# Mutational analysis of a minibinder against Hemoglobin-1

The target was Hemoglobin-1 from Phacoides pectinatus.

Target sequence: MSLSAAQKDNVKSSWAKASAAWGTAGPEFFMALFDAHDDVFAKFSGLFKGAAKGTVKNTPEMAAQAQSFKGLVSNWVDNLDNAGALEGQCKTFAANHKARGISAGQLEAAFKVLAGFMKSYGGDEGAWTAVAGALMGMIRPNM

Starting binder sequence: MTDDEKRRVLLEIFAEIFAEHNTILESEFIKLVKERVGDRFEVSDEDIKDLLWDYGENVVKDK

Computed backbone of the complex, before any changes:
């Protein structure tokens, strides 16, 4: 992991702000992702029982997905200084998403949307992009 | 209870447990789901695992 201390500090502090508001921010993030990438939304068709994109924001399905994702990102952020832990988590993450038919490119697209989204919470887009690159370096070999 | 009502209750419980944990072992998750369902309806381990397939971002398989 080659992130600077300042980058790690920014990611931790901005995530703390976003996660504190994740009941609202989480569904907003997923809607931003789905609006930017129709192919990503298509992978959630089973989860949303075929519902149209315009109807999914305020659903129990979205609440569960958003909170599950919050836990995942929180665990990554908590382990930015523990490359062994991150590698183990990324191997599991890659296997799970490969099993769902989700491509490395779709995961990368989601990280890119997240990096932009975090600007509203004081996130430096460069710092979040660097974290995403490090995670993708561990994810891609296991896809 | 209808299957749709049971599913809604399960998803609400999933969201509650996920909000309380960064990560959780699958066996512990299943235990908590069954505890929160209580006597309201029967749910099997397989029912929980099938629903979890779509949501398990932060759930870790037991070794």
């Amino acid at each position: 992991m080659s992130l600077s201390a300042a980058q790690k500090d920014n990611v931790k502090s901005s995530w703390a702000k976003a996660s504190a508001a994740w009941g609202t921010a989480g569904p907003e993030f997923f809607m931003a992702l789905f609006d930017a990438h129709d192919d990503v939304f298509a992978k959630f068709s089973g989860l949303f029982k075929g519902a149209a994109k315009g109807t999914v924001k305020n659903t129990p399905e979205m609440a569960a997905q958003a909170q599950s994702f919050k836990g995942l990102v929180s665990n990554w952020v908590d382990n930015l200084d523990n490359a062994g832990a991150l590698e183990g988590q990324c191997k599991t993450f890659a296997a799970n998403h490969k099993a769902r038919g989700i491509s490395a490119g779709q995961l990368e697209a989601a990280f890119k949307v997240l990096a932009g989204f975090m600007k509203s919470y004081g996130g430096d887009e460069g710092a979040w992009t660097a974290v995403a690159g490090a995670l993708m370096g561990m994810i891609r070999p296991n896809m | 209870m209808t299957d749709d009502e049971k599913r809604r209750v399960l998803l609400e419980i999933f969201a509650e447990i996920f909000a309380e944990h960064n990560t959780i072992l699958e066996s512990e998750f299943i235990k908590l789901v069954k505890e929160r369902v209580g006597d309201r309806f029967e749910v099997s381990d397989e029912d929980i695992k099938d629903l979890l397939w779509d949501y398990g971002e932060n759930v870790v398989k037991d070794k």

All structures and binding outcomes described here were computed rather than measured.

## 1. R7K/L11E/E57V

The predicted effect of R7K/L11E/E57V was a large drop in target engagement relative to the starting design. Originally, binder R7 and E57 formed salt bridges with target E61 and R100, respectively, and binder L11 lay against target P60 and E61. The variant could not be placed reliably, so repulsion between binder E11 and target E61 remained only a possible cause.

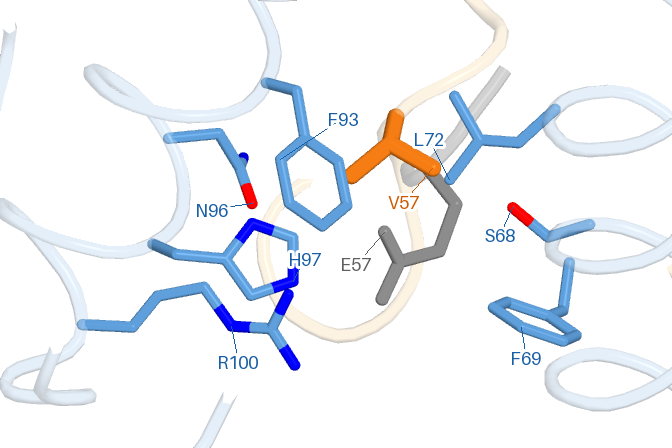
Binder mutation E57V near target S68, H97 and R100, with the old side chain gray, the new one orange and target residues blue. Here and below, any dashes link polar atoms that lie close in one sampled model; some don't hold up in repeat predictions, and the text doesn't count them.

## 2. R7Q/Y55D/E57A

Predicted affinity after R7Q/Y55D/E57A was reduced. Binder Q7 hydrogen-bonded to target K49 but lacked the salt bridge to target E61. Binder Y55 had rested against target L47, E61, A64 and Q65, whereas aspartate only grazed target N96 and R100. Binder A57 retained contact with target L72 alone. Both lost charge pairing and lost aromatic packing may have contributed.

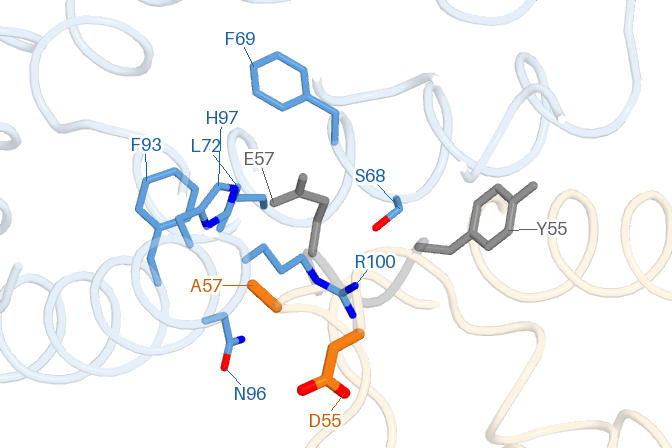
Binder mutations E57A and Y55D with target S68, L72, N96 and R100.

## 3. E57Q

Carrying E57Q, the binder was predicted to bind better, and it became the running best. Glutamine gave up the salt bridge to target R100 and the hydrogen bond to target H97, but gained a hydrogen bond to target Q65. Its backbone still bonded to target S68, and contact with target L72 persisted. A neutral amide, which both donates and accepts hydrogen bonds, may be easier to bury here than a carboxylate.

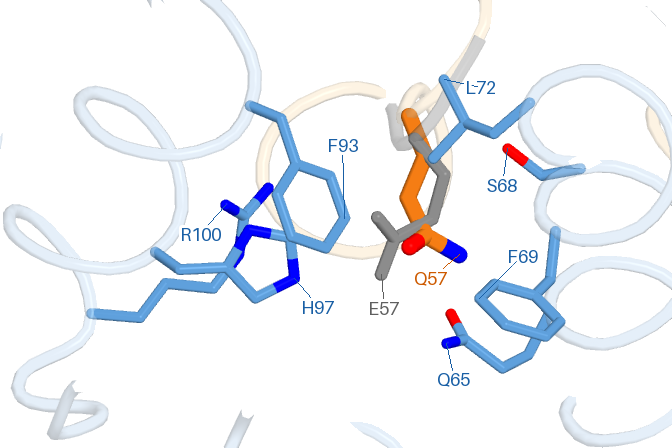
Binder mutation E57Q with target Q65, S68, L72, H97 and R100.

## 4. F18Y/T23V/Q57V

The F18Y/T23V/Q57V variant's predicted affinity sank far below the running best. Binder Y18 added contact with target A64, and binder V23 settled against target N75. Binder V57 touched target S68 and H97 but lost glutamine's contacts with target Q65 and L72. Removing the amide was a plausible cost, though it was not tested separately.

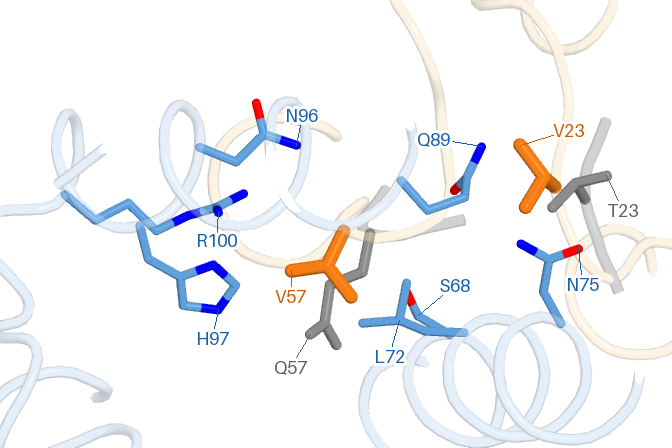
Binder mutations Q57V and T23V with target S68, L72, N75 and H97.

## 5. W53A

W53A left computed target engagement comparable to the running best and was not retained at this step. Binder W53 had leaned on target R100 and formed a backbone hydrogen bond to it, while alanine made no persistent contact. The large indole therefore appeared to offer little net benefit.

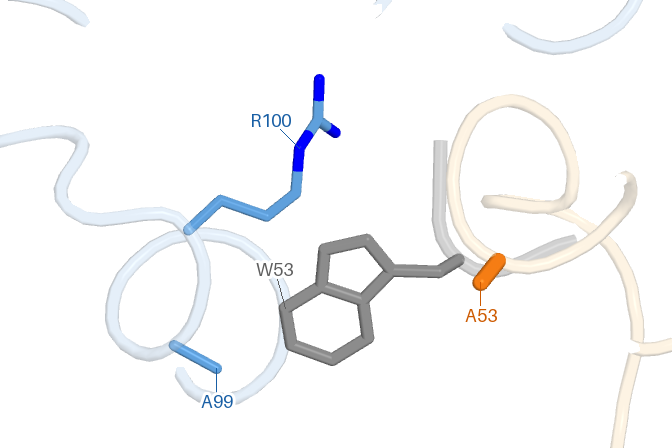
Binder mutation W53A with target A99 and R100.

## 6. E12K/D39G/L52V

Modelled affinity improved after E12K/D39G/L52V, and all three mutations were carried forward. Binder K12 lay against target P60, which glutamate had only brushed, while binder G39 and V52 had no lasting target contact. Binder Q57 lost its hydrogen bond to target Q65, and binder N58 its backbone bond to target S68. These mixed changes did not clearly explain the gain.

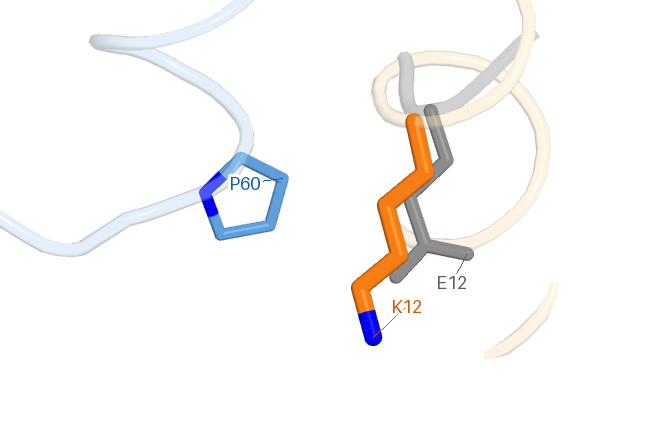
Binder mutation E12K with target P60.

## 7. K12R/W53A

With K12R/W53A, the binder was greatly improved in predicted binding and became the running best. Binder R12 kept the contact with target P60 and added a hydrogen bond to the backbone of target N58, while binder A53 released target R100. Binder L11 also reached target A64, and binder N58 regained its backbone bond to target S68.

Because W53A alone had been neutral, arginine was the likelier source of the gain, although that earlier comparison used a different background. Its long side chain and guanidinium group are well suited to reaching a loop's backbone carbonyl.

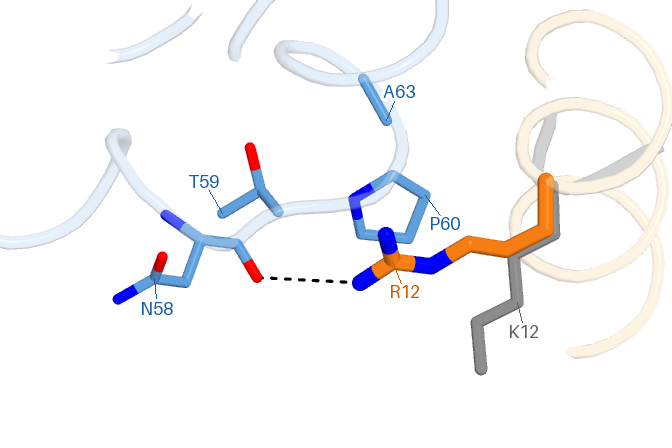
Binder mutation K12R with target N58, T59, P60 and A63.

## 8. R7Y/R8Y/F18L

The R7Y/R8Y/F18L variant's affinity was expected to fall far below the running best. The mutations removed the charge that paired binder R7 with target E61, replaced binder R8 beside target P60, and took the ring of binder F18 away from target Q67 and S68. No dependable binding geometry emerged to show which change mattered most.

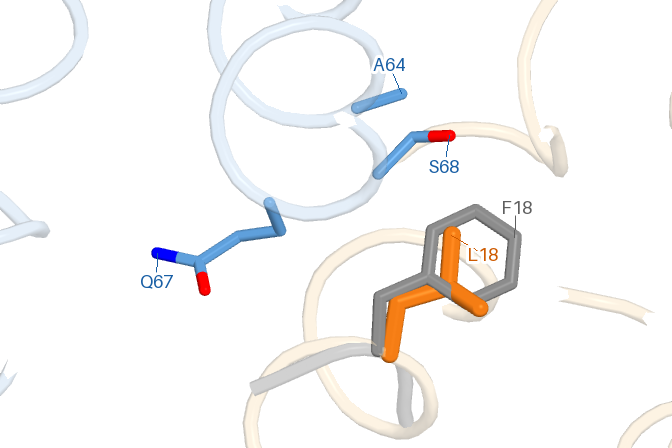
Binder mutation F18L with target A64, Q67 and S68.

## 9. L11R/D54W

L11R/D54W sharply reduced predicted target engagement. Binder D54 had contacted target L47, and tryptophan added packing against target F44 and hydrogen bonds with target Q65 and R100. However, binder R11 lost target A64, binder R7 lost its salt bridge, and binder R12 lost its bond to target N58. A charged residue at binder position 11 may have disturbed the neighboring arginines.

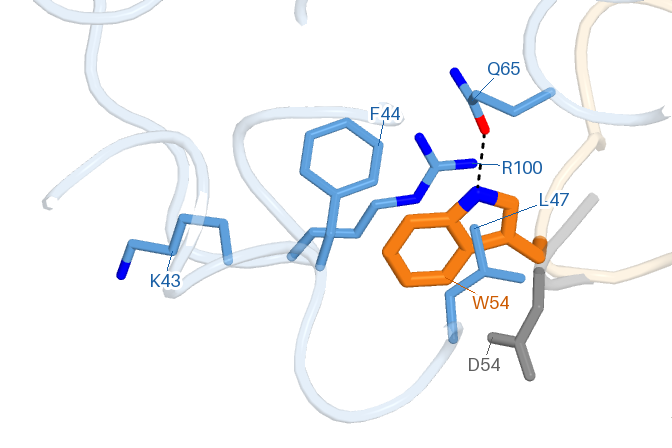
Binder mutation D54W with target F44, L47, Q65 and R100.

## 10. R7E/L11F/Y55W

Computed affinity after R7E/L11F/Y55W was lower. Charge reversal at binder position 7 moved its salt bridge from target E61 to K49, and binder F11 added contact with target L47. Binder W55 shifted from target E61 and A64 toward F44, G46 and R100, losing tyrosine's hydrogen bond to the target L47 backbone. The larger rings may have gained packing at the expense of polar contacts, since binder R12 and Q57 also lost hydrogen bonds.

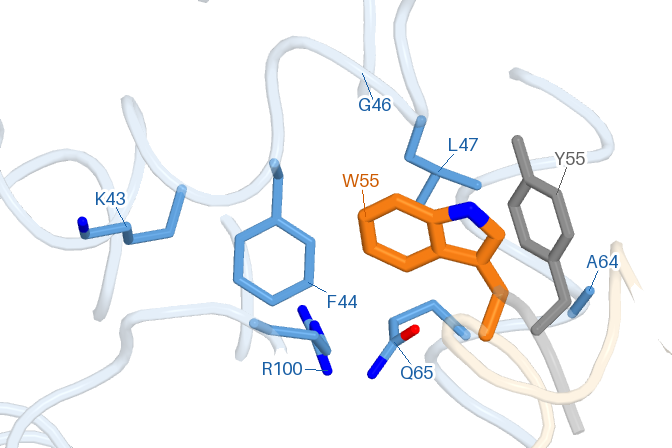
Binder mutation Y55W with target F44, G46, L47, A64 and R100.

## 11. F18Q/Q57D

Carrying F18Q/Q57D, the binder was severely impaired in predicted binding. In the running best, binder F18 covered target Q67 and S68, and binder Q57 touched target L72 and hydrogen-bonded to target H97. Losing the ring or burying a short, charged aspartate could have been costly, but the modelled complex was too uncertain to tell.

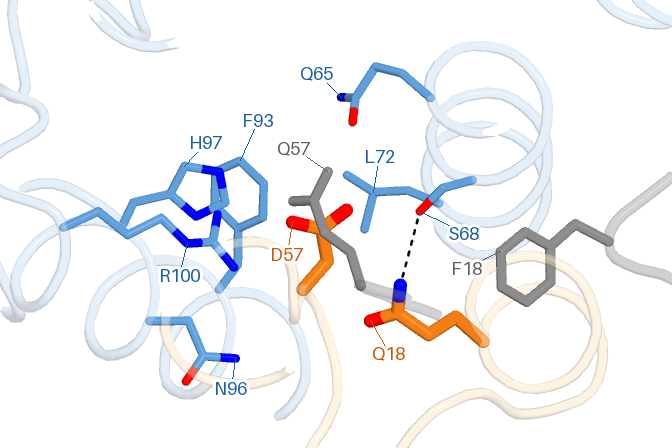
Binder mutations Q57D and F18Q with target S68, L72, H97 and R100.

## 12. A15V/Q57N/N58Q

The A15V/Q57N/N58Q variant's modelled affinity dropped far below the running best. Binder V15 extended its contact from target A63 to include A64, but binder N57 and Q58 lacked their predecessors' hydrogen bonds to target S68, and the bond to target H97 also vanished. Both loop residues remained amides, suggesting that side-chain length mattered as well as polarity.

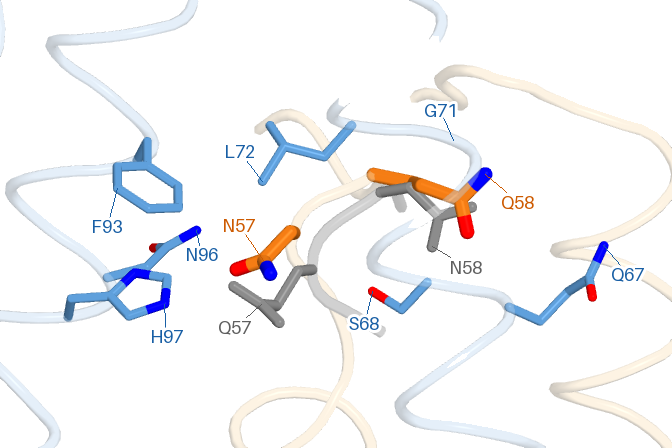
Binder mutations Q57N and N58Q with target S68, G71, L72 and H97.

## 13. R12L/A19L/N58G

The computed effect of R12L/A19L/N58G was a large loss of target engagement. Binder R12 and N58 had hydrogen-bonded to target N58 and S68, respectively, and neither replacement offered a polar side chain. Leucine also added bulk where binder A19 had made a backbone bond to target K70. Without a credible bound structure, the contribution of each change stayed unknown.

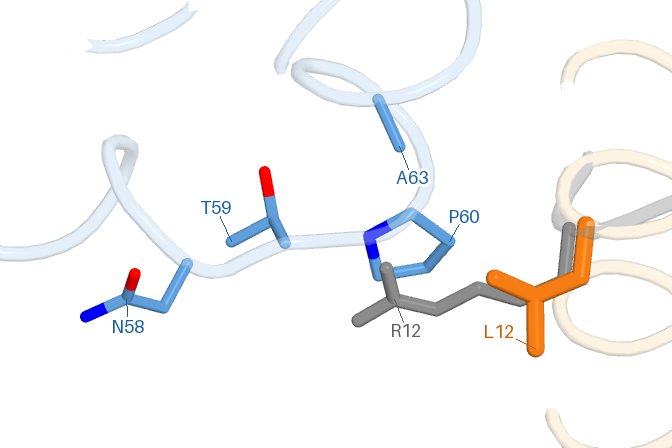
Binder mutation R12L with target N58, T59, P60 and A63.

## 14. R12M/A15E/A53Y

Predicted affinity after R12M/A15E/A53Y was greatly reduced. Binder M12 kept none of arginine's contacts with target N58 and P60. Binder E15 added contact with target Q67, and binder Y53 engaged target A99 and R100, which alanine had not reached. These additions apparently could not offset the losses, which included the bond between binder Q57 and target H97.

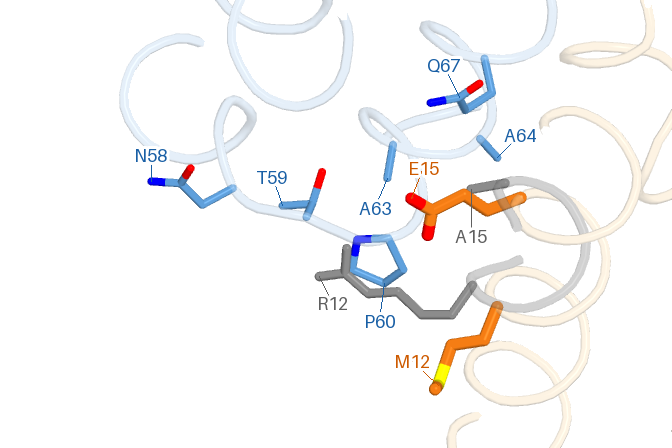
Binder mutations A15E and R12M with target N58, P60, A63 and Q67.

## 15. A19Q/N58A

With A19Q/N58A, the binder was predicted to bind far more weakly than the running best. Binder position 19 exchanged its backbone bond to target K70 for contact with target Q67. Binder A58 kept its backbone bond to target S68 but could not supply asparagine's side-chain bond. Binder R12 also lost its bond to target N58, so a thinner hydrogen-bond network was a plausible explanation.

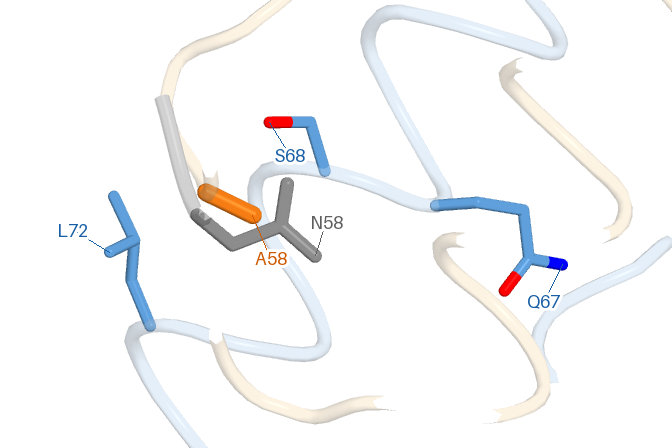
Binder mutation N58A with target Q67, S68 and L72.

## 16. A15L/A53V

The A15L/A53V variant's expected affinity lay far below the running best. Binder L15 reached target Q67 as well as A63, and binder V53 gained a backbone bond to target N96. Meanwhile, binder L11 lost target A64, and binder R12 lost target N58 and P60. Extra bulk at binder position 15 may have displaced the first helix, as the valine and glutamate variants also lost the contact between binder L11 and target A64.

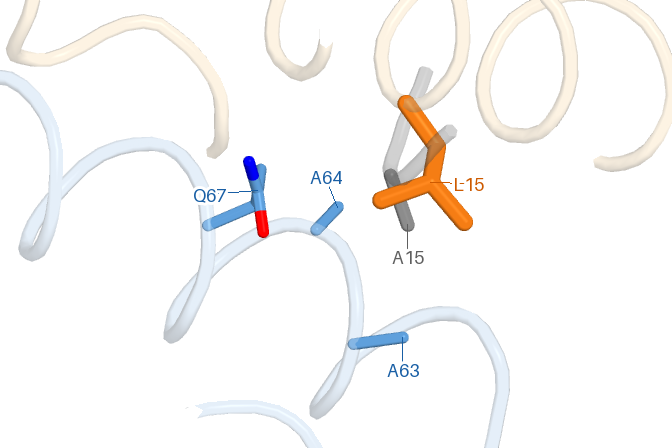
Binder mutation A15L with target A63, A64 and Q67.

## Final design and target preferences

Variant 7 was the best design overall, with far better predicted binding than the starting design, from which it differed by E12R/D39G/L52V/W53A/E57Q.

Final binder sequence: MTDDEKRRVLLRIFAEIFAEHNTILESEFIKLVKERVGGRFEVSDEDIKDLVADYGQNVVKDK

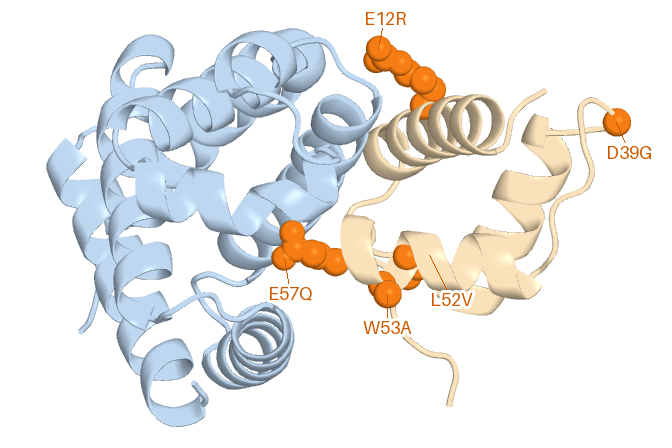
The final complex, with the target pale blue, the binder pale orange and side chains that differ from the start as orange spheres.

On the binder's first helix, the predictions favored arginine at position 12 to reach the target N58 backbone and P60, and arginine at position 7 to pair with target E61. Binder L11 and F18 supplied nonpolar packing along target P60, A64, Q67 and S68, with small alanines at binder positions 15 and 19. Near the binder's C-terminus, the favored residues were tyrosine at 55 against target L47, neutral glutamine at 57 beside target L72 and H97, and asparagine at 58 bonded to target S68. Binder position 53 needed no large side chain.

The predictions disfavored variants with charge at binder position 11, bulk at 15 or 19, a nonpolar residue at 12, or replacement of binder Q57 or N58. Most of these preferences were inferred from combined mutations and remain tentative for any single position. Across the later variants, added contacts never made up for disrupting the existing hydrogen bonds.